The site on this Aeromonas transcriptional regulator poses a mixed chemical problem. Glutamines, acidic side chains and exposed backbone groups need polar partners once they leave water, while the leucines and aromatic rings beside them call for a nonpolar cover. The binder that has to supply both is a nanobody.

Target sequence: MTAQPTHINLLNHHAAKRLRQLREQLDLSRPKFADLLGIPPTTLKNYELGYREIGGGLLLLIANHPTLNQYSQWLLTGIATPEVQP

Starting nanobody: QVQLVETGGGLVQPGGSLRLSCTASGFTVRFNAMNWVRQAPGKGLEWLSRISAVLGITKYADSVKGRFTISRDNAKNTLYLQMNSLQPDDTAVYFCARLYGAIGVSISSLDSWGQGTQVTVSS

Predicted structure:
Amino acid sequence: MTAQPTHINLLNHHAAKRLRQLREQLDLSRPKFADLLGIPPTTLKNYELGYREIGGGLLLLIANHPTLNQYSQWLLTGIATPEVQP
Amino acid sequence: QVQLVETGGGLVQPGGSLRLSCTASGFTVRFNAMNWVRQAPGKGLEWLSRISAVLGITKYADSVKGRFTISRDNAKNTLYLQMNSLQPDDTAVYFCARLYGAIGVSISSLDSWGQGTQVTVSS
């Protein structure tokens, strides 16, 4: 038996890597980043490692977060690094 | 498009102080981990300090901890390095750099560099 990745699986894989990269940019441990997001550390671990697909709840938390909202488009798409556009 | 410009280098006596500035264009300093590195004559690059994106968590190499302070002014899109108690072995070209992709002190993960500013501490 063989399985091929779906487009959604590839998108989730890249978003999970960007989620870890965001935590690294902030210089936070996984427990501290989970606390900042308001989610359990085990939930964050499962997102970062790809054991669980990144859910809409996490995306809403980040998009509405007072300090992290500038990363929302980048997390979703990998595009538009947080910059001031002219 | 992305540019980093270091200023504030010069000649200083041992024990003296100097403040370096790094003005960024093409990206927002607040949203990127920023670093200072230096290269002494005839030596390799040495990482000195980092300030994290958003939260402003700072880290320092042991060789400069307690003497150097990294900071930023988000309104001016500028990174600073305050250097106190300078010694002759602090003589180097100093660069600011944006961290690409990874937590830590790996020089190879920095993706944007300034042209550098010379600091000379003469006895």

All structures and outcomes here come from a model that predicts and scores interfaces, and none has been checked by experiment. Numbering runs sequentially along each chain and follows no antibody scheme.

At the start, the binder's CDR1 sets Phe31 against target Gln70, Tyr71 and Pro82, CDR2 follows the target from Gln25 to Leu28, and CDR3 reaches target Glu24 and Gln25. Every substitution is in the binder, and each variant is made from and compared with the template, the best design so far.

With tyrosine in place of both Asn32 and Ile57, and phenylalanine in place of Ile103, the nanobody is predicted to bind far worse. In the template, Asn32 grazes target Gln25 and Pro82, Ile57 rests on target Asp27, and Ile103 on target Glu24. The variant cannot be placed reliably. The rings may be too bulky, but no single one can be blamed.

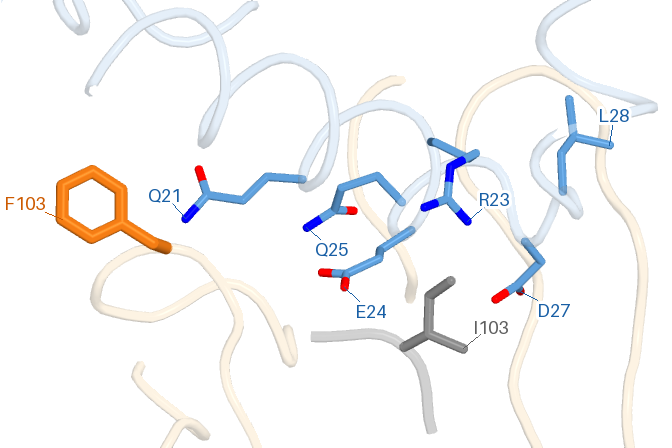
Phenylalanine (orange) in place of Ile103 (gray), overlaid on the template's pose, with target residues including Gln21, Glu24 and Gln25 in blue. Each close-up shows one of several predicted models, with close polar atoms joined by dashes; some don't hold up in repeat predictions, and the text doesn't count them.

Alanine in place of Ser52 is inferior by the score. The serine hydrogen-bonds to the backbone of target Leu26 and lies against that residue and target Asp27. Alanine lacks only the hydroxyl, yet leaves the binding geometry uncertain, which suggests that this bond helps position CDR2.

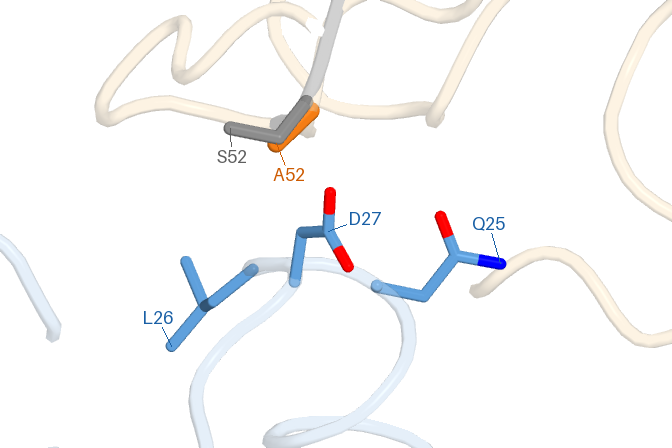
Alanine in place of Ser52, beside target Gln25, Leu26 and Asp27.

Phenylalanine in place of Ala53 makes the modelled interface deteriorate. The alanine sits against target Gln25, with their backbones hydrogen-bonded. So close an approach probably leaves little room for a ring, though the variant gives no dependable structure in which to check.

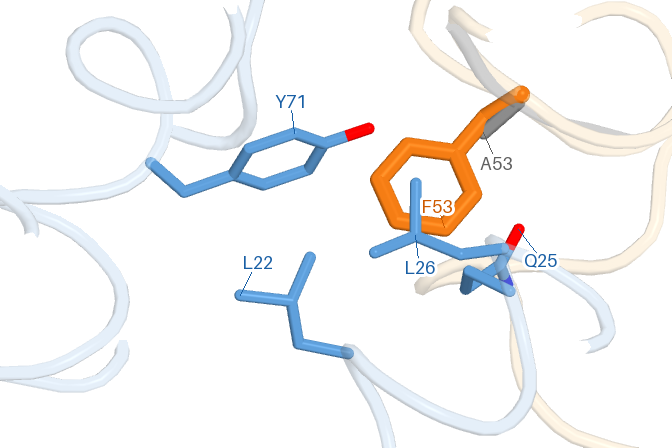
Phenylalanine in place of Ala53, overlaid on the template's pose near target Gln25, Leu26 and Tyr71.

A variant with aspartate in place of Ile57 and phenylalanine in place of Ala102 is far inferior by the score. Ile57 lies against target Asp27, where another carboxylate could be repelled, and Ala102 skims target Glu24, where a ring might crowd CDR3. No convincing complex emerges, and either substitution could be responsible.

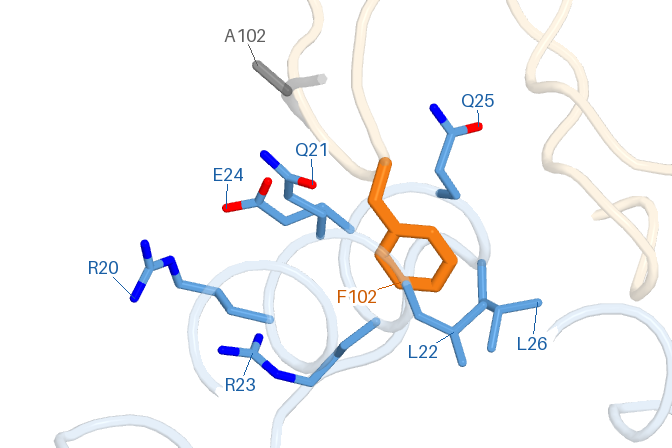
Phenylalanine in place of Ala102, overlaid on the template's pose near target Gln21, Glu24 and Gln25.

Alanine in place of Val54 is predicted to bind worse. The valine's branched side chain meets target Leu26 and Tyr71, while the variant has no well-defined placement. Trimming it plausibly uncovers part of this hydrophobic patch.

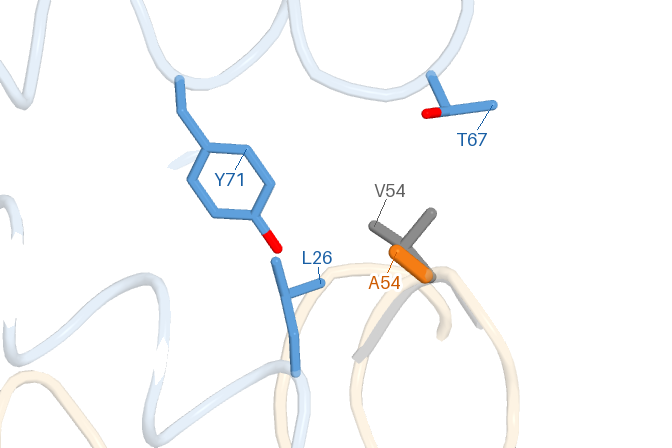
Alanine in place of Val54, overlaid on the template's pose by target Leu26, Thr67 and Tyr71.

With proline in place of Thr28, the modelled interface deteriorates. This CDR1 threonine hydrogen-bonds to the backbone of target Val84. Proline has no hydrogen to donate and also restricts the loop's shape, which may be the cost, but the variant's own contacts are too uncertain to read.

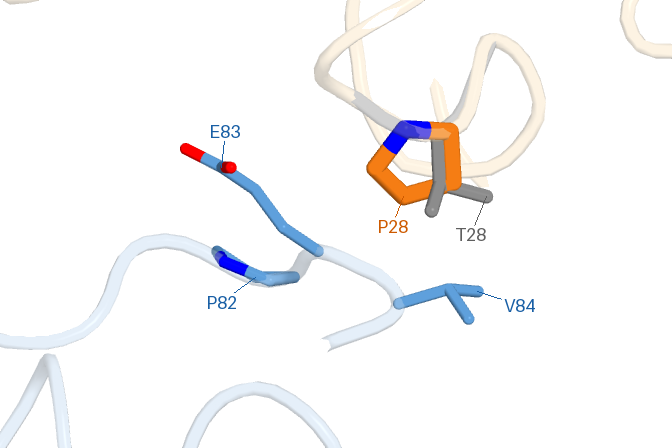
Proline in place of Thr28, overlaid on the template's pose by target Pro82, Glu83 and Val84.

Serine in place of Thr28, together with glycine in place of Ile103, is predicted to bind far better. Ser28 gives up the bond to target Val84 and leans on target Glu83, while binder Phe31 gains contact with Val84. In CDR3, the isoleucine's contact with target Glu24 gives way to a hydrogen bond from the glycine backbone. A polar backbone plausibly suits this acidic residue better than a hydrocarbon does, although the substitutions are not tested apart. Both enter the template.

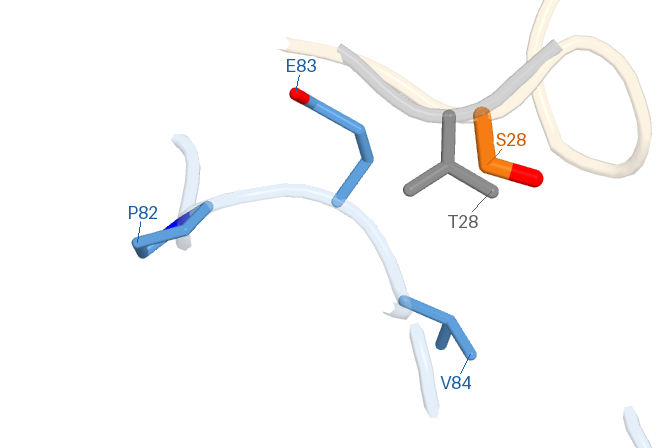
Serine in place of Thr28, with target Pro82, Glu83 and Val84.

Threonine in place of Ser28 and tryptophan in place of Asn32 give a variant that is inferior by the score. The restored threonine loses serine's contact with target Glu83 and finds no lasting partner, and binder Phe31 parts from target Val84. The tryptophan only brushes target Gln25, apparently too little to compensate.

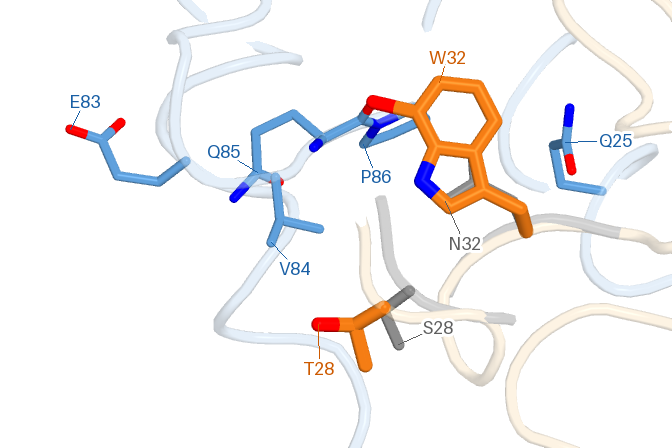
Tryptophan in place of Asn32 and threonine in place of Ser28, with target Gln25, Glu83 and Val84.

With histidine in place of Ser52 and isoleucine in place of Ala53, the modelled interface deteriorates sharply. The small template residues hydrogen-bond to the target backbone at Leu26 and Gln25, respectively. Larger ones probably hold CDR2 away from that stretch, and the prediction settles on no trustworthy arrangement.

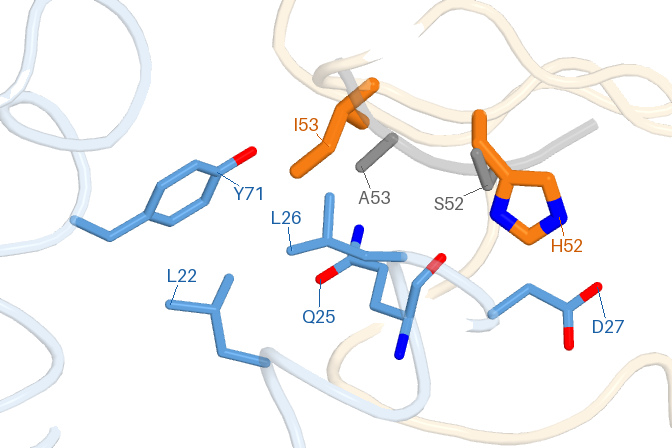
Isoleucine in place of Ala53 and histidine in place of Ser52, near target Gln25, Leu26 and Asp27.

Threonine in place of Ser28, tryptophan in place of Asn32 and phenylalanine in place of Leu110 are together superior by the score. Thr28 and Trp32 touch the target only lightly, and position 110 has no stable contact before or after. Elsewhere, the backbone of binder Tyr100 gains hydrogen bonds to target Gln21 and Gln25, binder Leu55 reaches target Leu26, and binder Arg50 loses its salt bridge to target Asp27. Since the other two substitutions are inferior without it, Phe110 makes the difference in this setting, perhaps by shaping CDR3 indirectly. All three pass into the template.

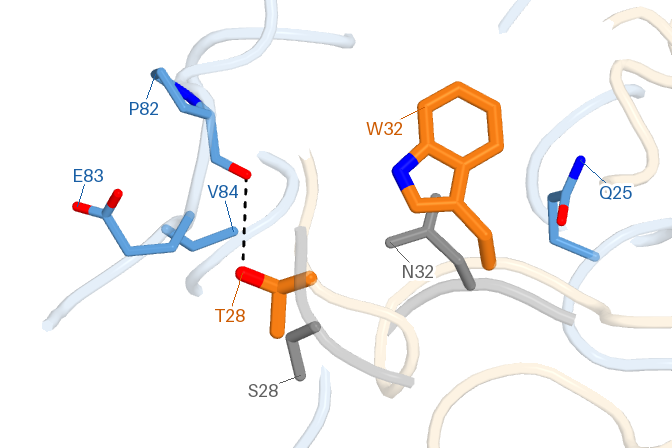
Threonine in place of Ser28 and tryptophan in place of Asn32, with target Gln25, Pro82, Glu83 and Val84.

A variant carrying methionine in place of Thr28, isoleucine in place of Leu99 and arginine in place of Gly101 is predicted to bind far worse. Met28 settles against target Glu83 and Ile99 keeps the backbone hydrogen bond to target Gln25, but Arg101 loses the glycine's faint contacts. Binder Tyr100 no longer bonds to target Gln21, and binder Gly104 and Val105 let go of target Glu24. The combination appears to unseat CDR3.

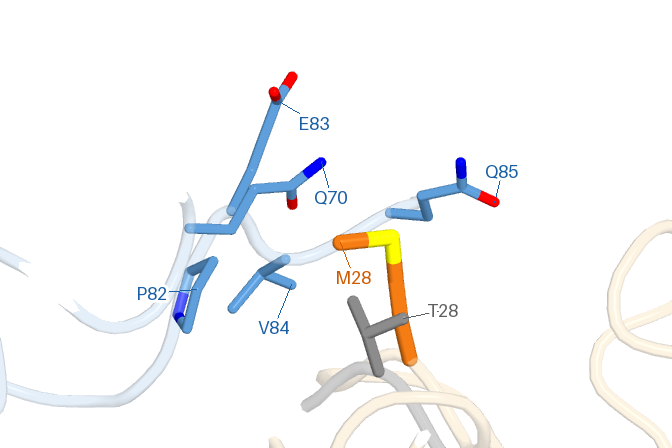
Methionine in place of Thr28, near target Pro82, Glu83 and Val84.

Asparagine in place of Phe31, with serine in place of Ala102, is inferior by the score. Asn31 keeps the backbone bond to target Tyr71 and adds a hydrogen bond to target Gln70, but the ring's packing against those residues and target Val84 is gone. Ser102 stays beside target Gln21 without the alanine's backbone bond to target Glu24. Either loss may outweigh the gains, which include contact between binder Ile57 and target Asp27.

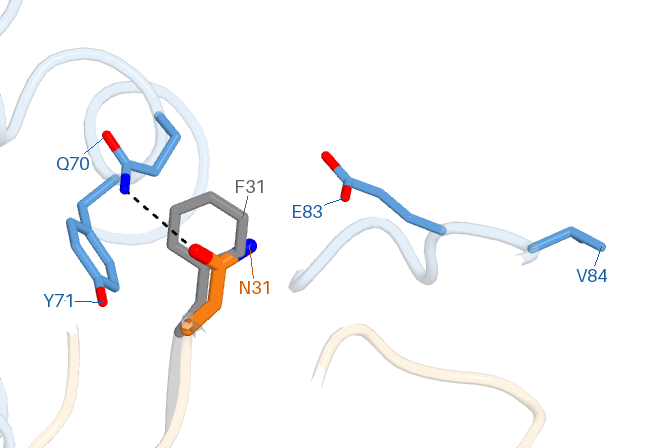
Asparagine in place of Phe31, with target Gln70, Tyr71 and Val84.

Isoleucine in place of Leu99, on its own, makes the modelled interface deteriorate greatly. The leucine's backbone hydrogen bond to target Gln25 dwindles to a light touch, and binder Tyr100 loses its bond to target Gln21. The salt bridge to target Asp27 passes from binder Lys59 to binder Arg50, which also bonds to the backbone of target Glu24. As the side chains are isomers, branching next to the backbone is the likely source of the disturbance.

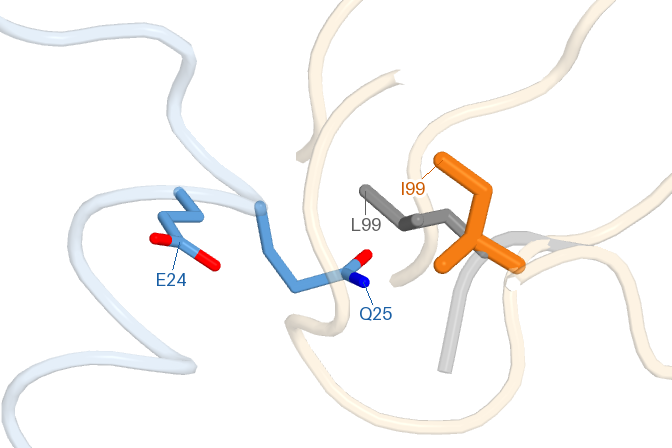
Isoleucine in place of Leu99, beside target Glu24 and Gln25.

With tyrosine in place of Phe27 and leucine in place of Trp32, the nanobody is predicted to bind worse. Neither ring at binder position 27 holds a contact, and Leu32 meets target Gln25 more fully than the tryptophan does. However, the binder shifts, Arg50 takes over from Lys59 at target Asp27, and Tyr100 loses its backbone bonds to target Gln21 and Gln25. The closer local fit seems not to repay that loss.

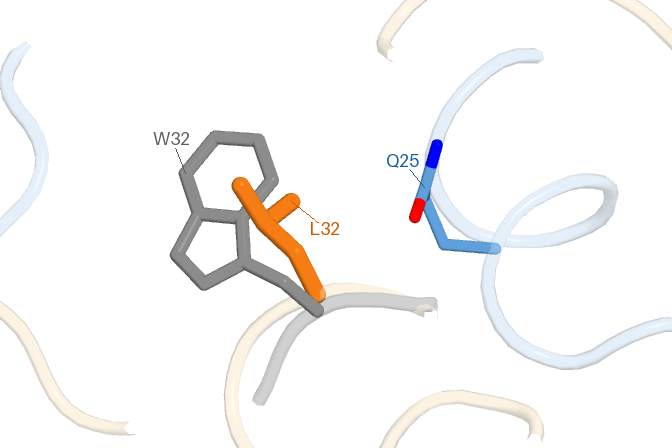
Leucine in place of Trp32, beside target Gln25.

Valine in place of Gly26, threonine in place of Ala33 and glutamate in place of Gly103 are together far inferior by the score. In the template, Gly26 has no regular partner, Ala33 nestles against target Gln25 and bonds to it through the backbone, and Gly103 grazes target Glu24. Crowding at Gln25 or repulsion from Glu24 is plausible, but the variant's placement is too doubtful to tell.

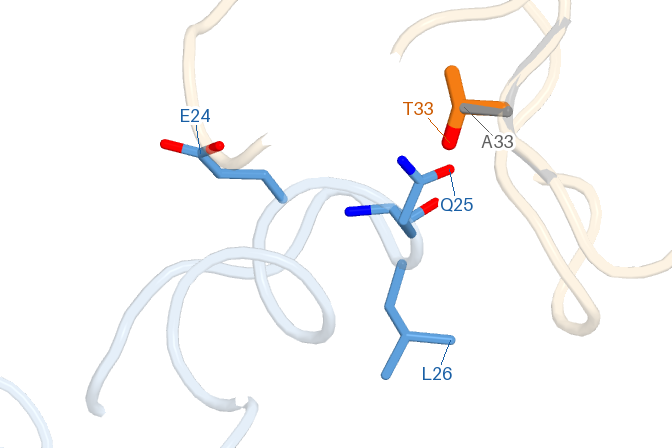
Threonine in place of Ala33, overlaid on the template's pose by target Glu24, Gln25 and Leu26.

Asparagine in place of Arg30 is predicted to bind better. The arginine has no persistent contact, and the asparagine only skims target Gln70 and Tyr71. Its neighbour Phe31, however, now reaches target Trp74 and Ala80, so the benefit may lie in letting that ring settle into a more hydrophobic seat. The template takes on Asn30.

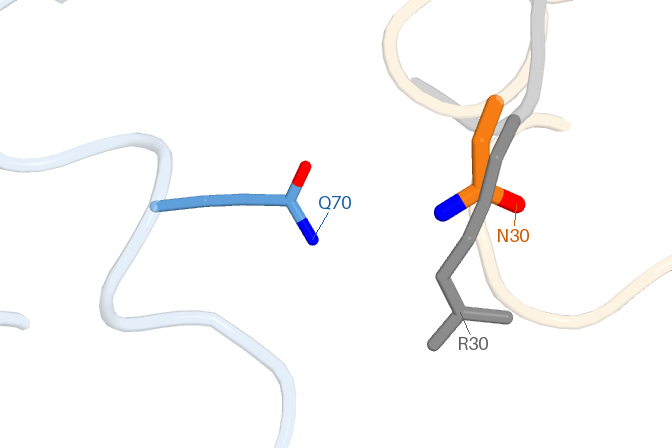
Asparagine in place of Arg30, near target Gln70.

With tyrosine in place of Trp32, valine in place of Tyr100 and serine in place of Gly104, the modelled interface deteriorates severely. Trp32 rests against target Gln25 in this template, whereas Tyr32 merely brushes it and target Ala80. Val100 keeps the backbone bond to target Gln25 but not to Gln21, and Ser104 loses the glycine's bond to target Glu24. Binder Ala33, Leu99 and Ala102 also lose packing, suggesting a general loosening that cannot be assigned to one substitution.

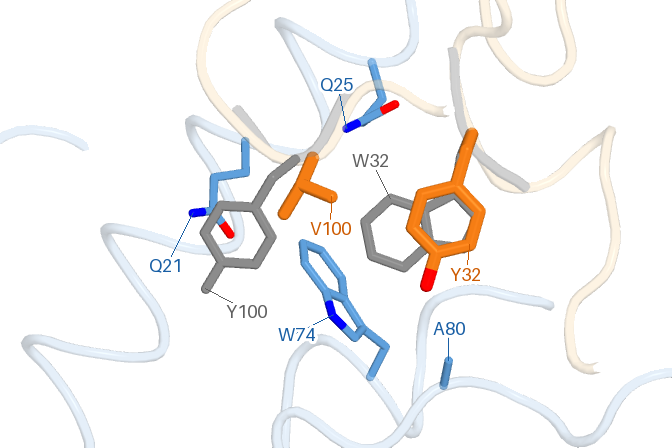
Tyrosine in place of Trp32 and valine in place of Tyr100, with target Gln21, Gln25, Trp74 and Ala80.

The best design overall differs from the start by Asn30, Trp32, Gly103 and Phe110. It is predicted to bind far better than the starting nanobody, and its interface is modelled with confidence.

Final nanobody: QVQLVETGGGLVQPGGSLRLSCTASGFTVNFWAMNWVRQAPGKGLEWLSRISAVLGITKYADSVKGRFTISRDNAKNTLYLQMNSLQPDDTAVYFCARLYGAGGVSISSFDSWGQGTQVTVSS

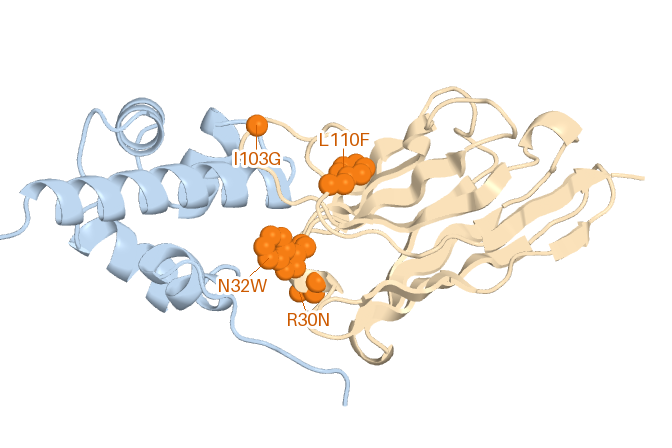
The final complex, with the target pale blue, the binder pale orange and the side chains that differ from the start as orange spheres.

The predictions favor a binder that meets this target's polar helix with its own backbone. Ala33, Ala53, Leu99 and Tyr100 hydrogen-bond in this way to target Gln25, Tyr100 also to target Gln21, and Ala102 and Gly104 to target Glu24. That fit appears to need a small residue at binder position 53, the serine hydroxyl at 52, and leucine rather than isoleucine at 99. Glycine at 103 suits the pattern, though it is never tested alone.

Nonpolar cover comes from an aromatic Phe31 against target Tyr71, Trp74 and Ala80, and from aliphatic Val54 and Leu55 around target Leu26, while binder Lys59 answers the charge of target Asp27. Asn30 and Phe110 seem to help indirectly. The predictions argue against enlarging Ala53, trimming Ser52 or Val54, and putting proline at binder position 28. Less certainly, since the evidence comes from combined substitutions, they also disfavor bulk at binder positions 101 to 104 and acidic side chains facing target Glu24 or Asp27.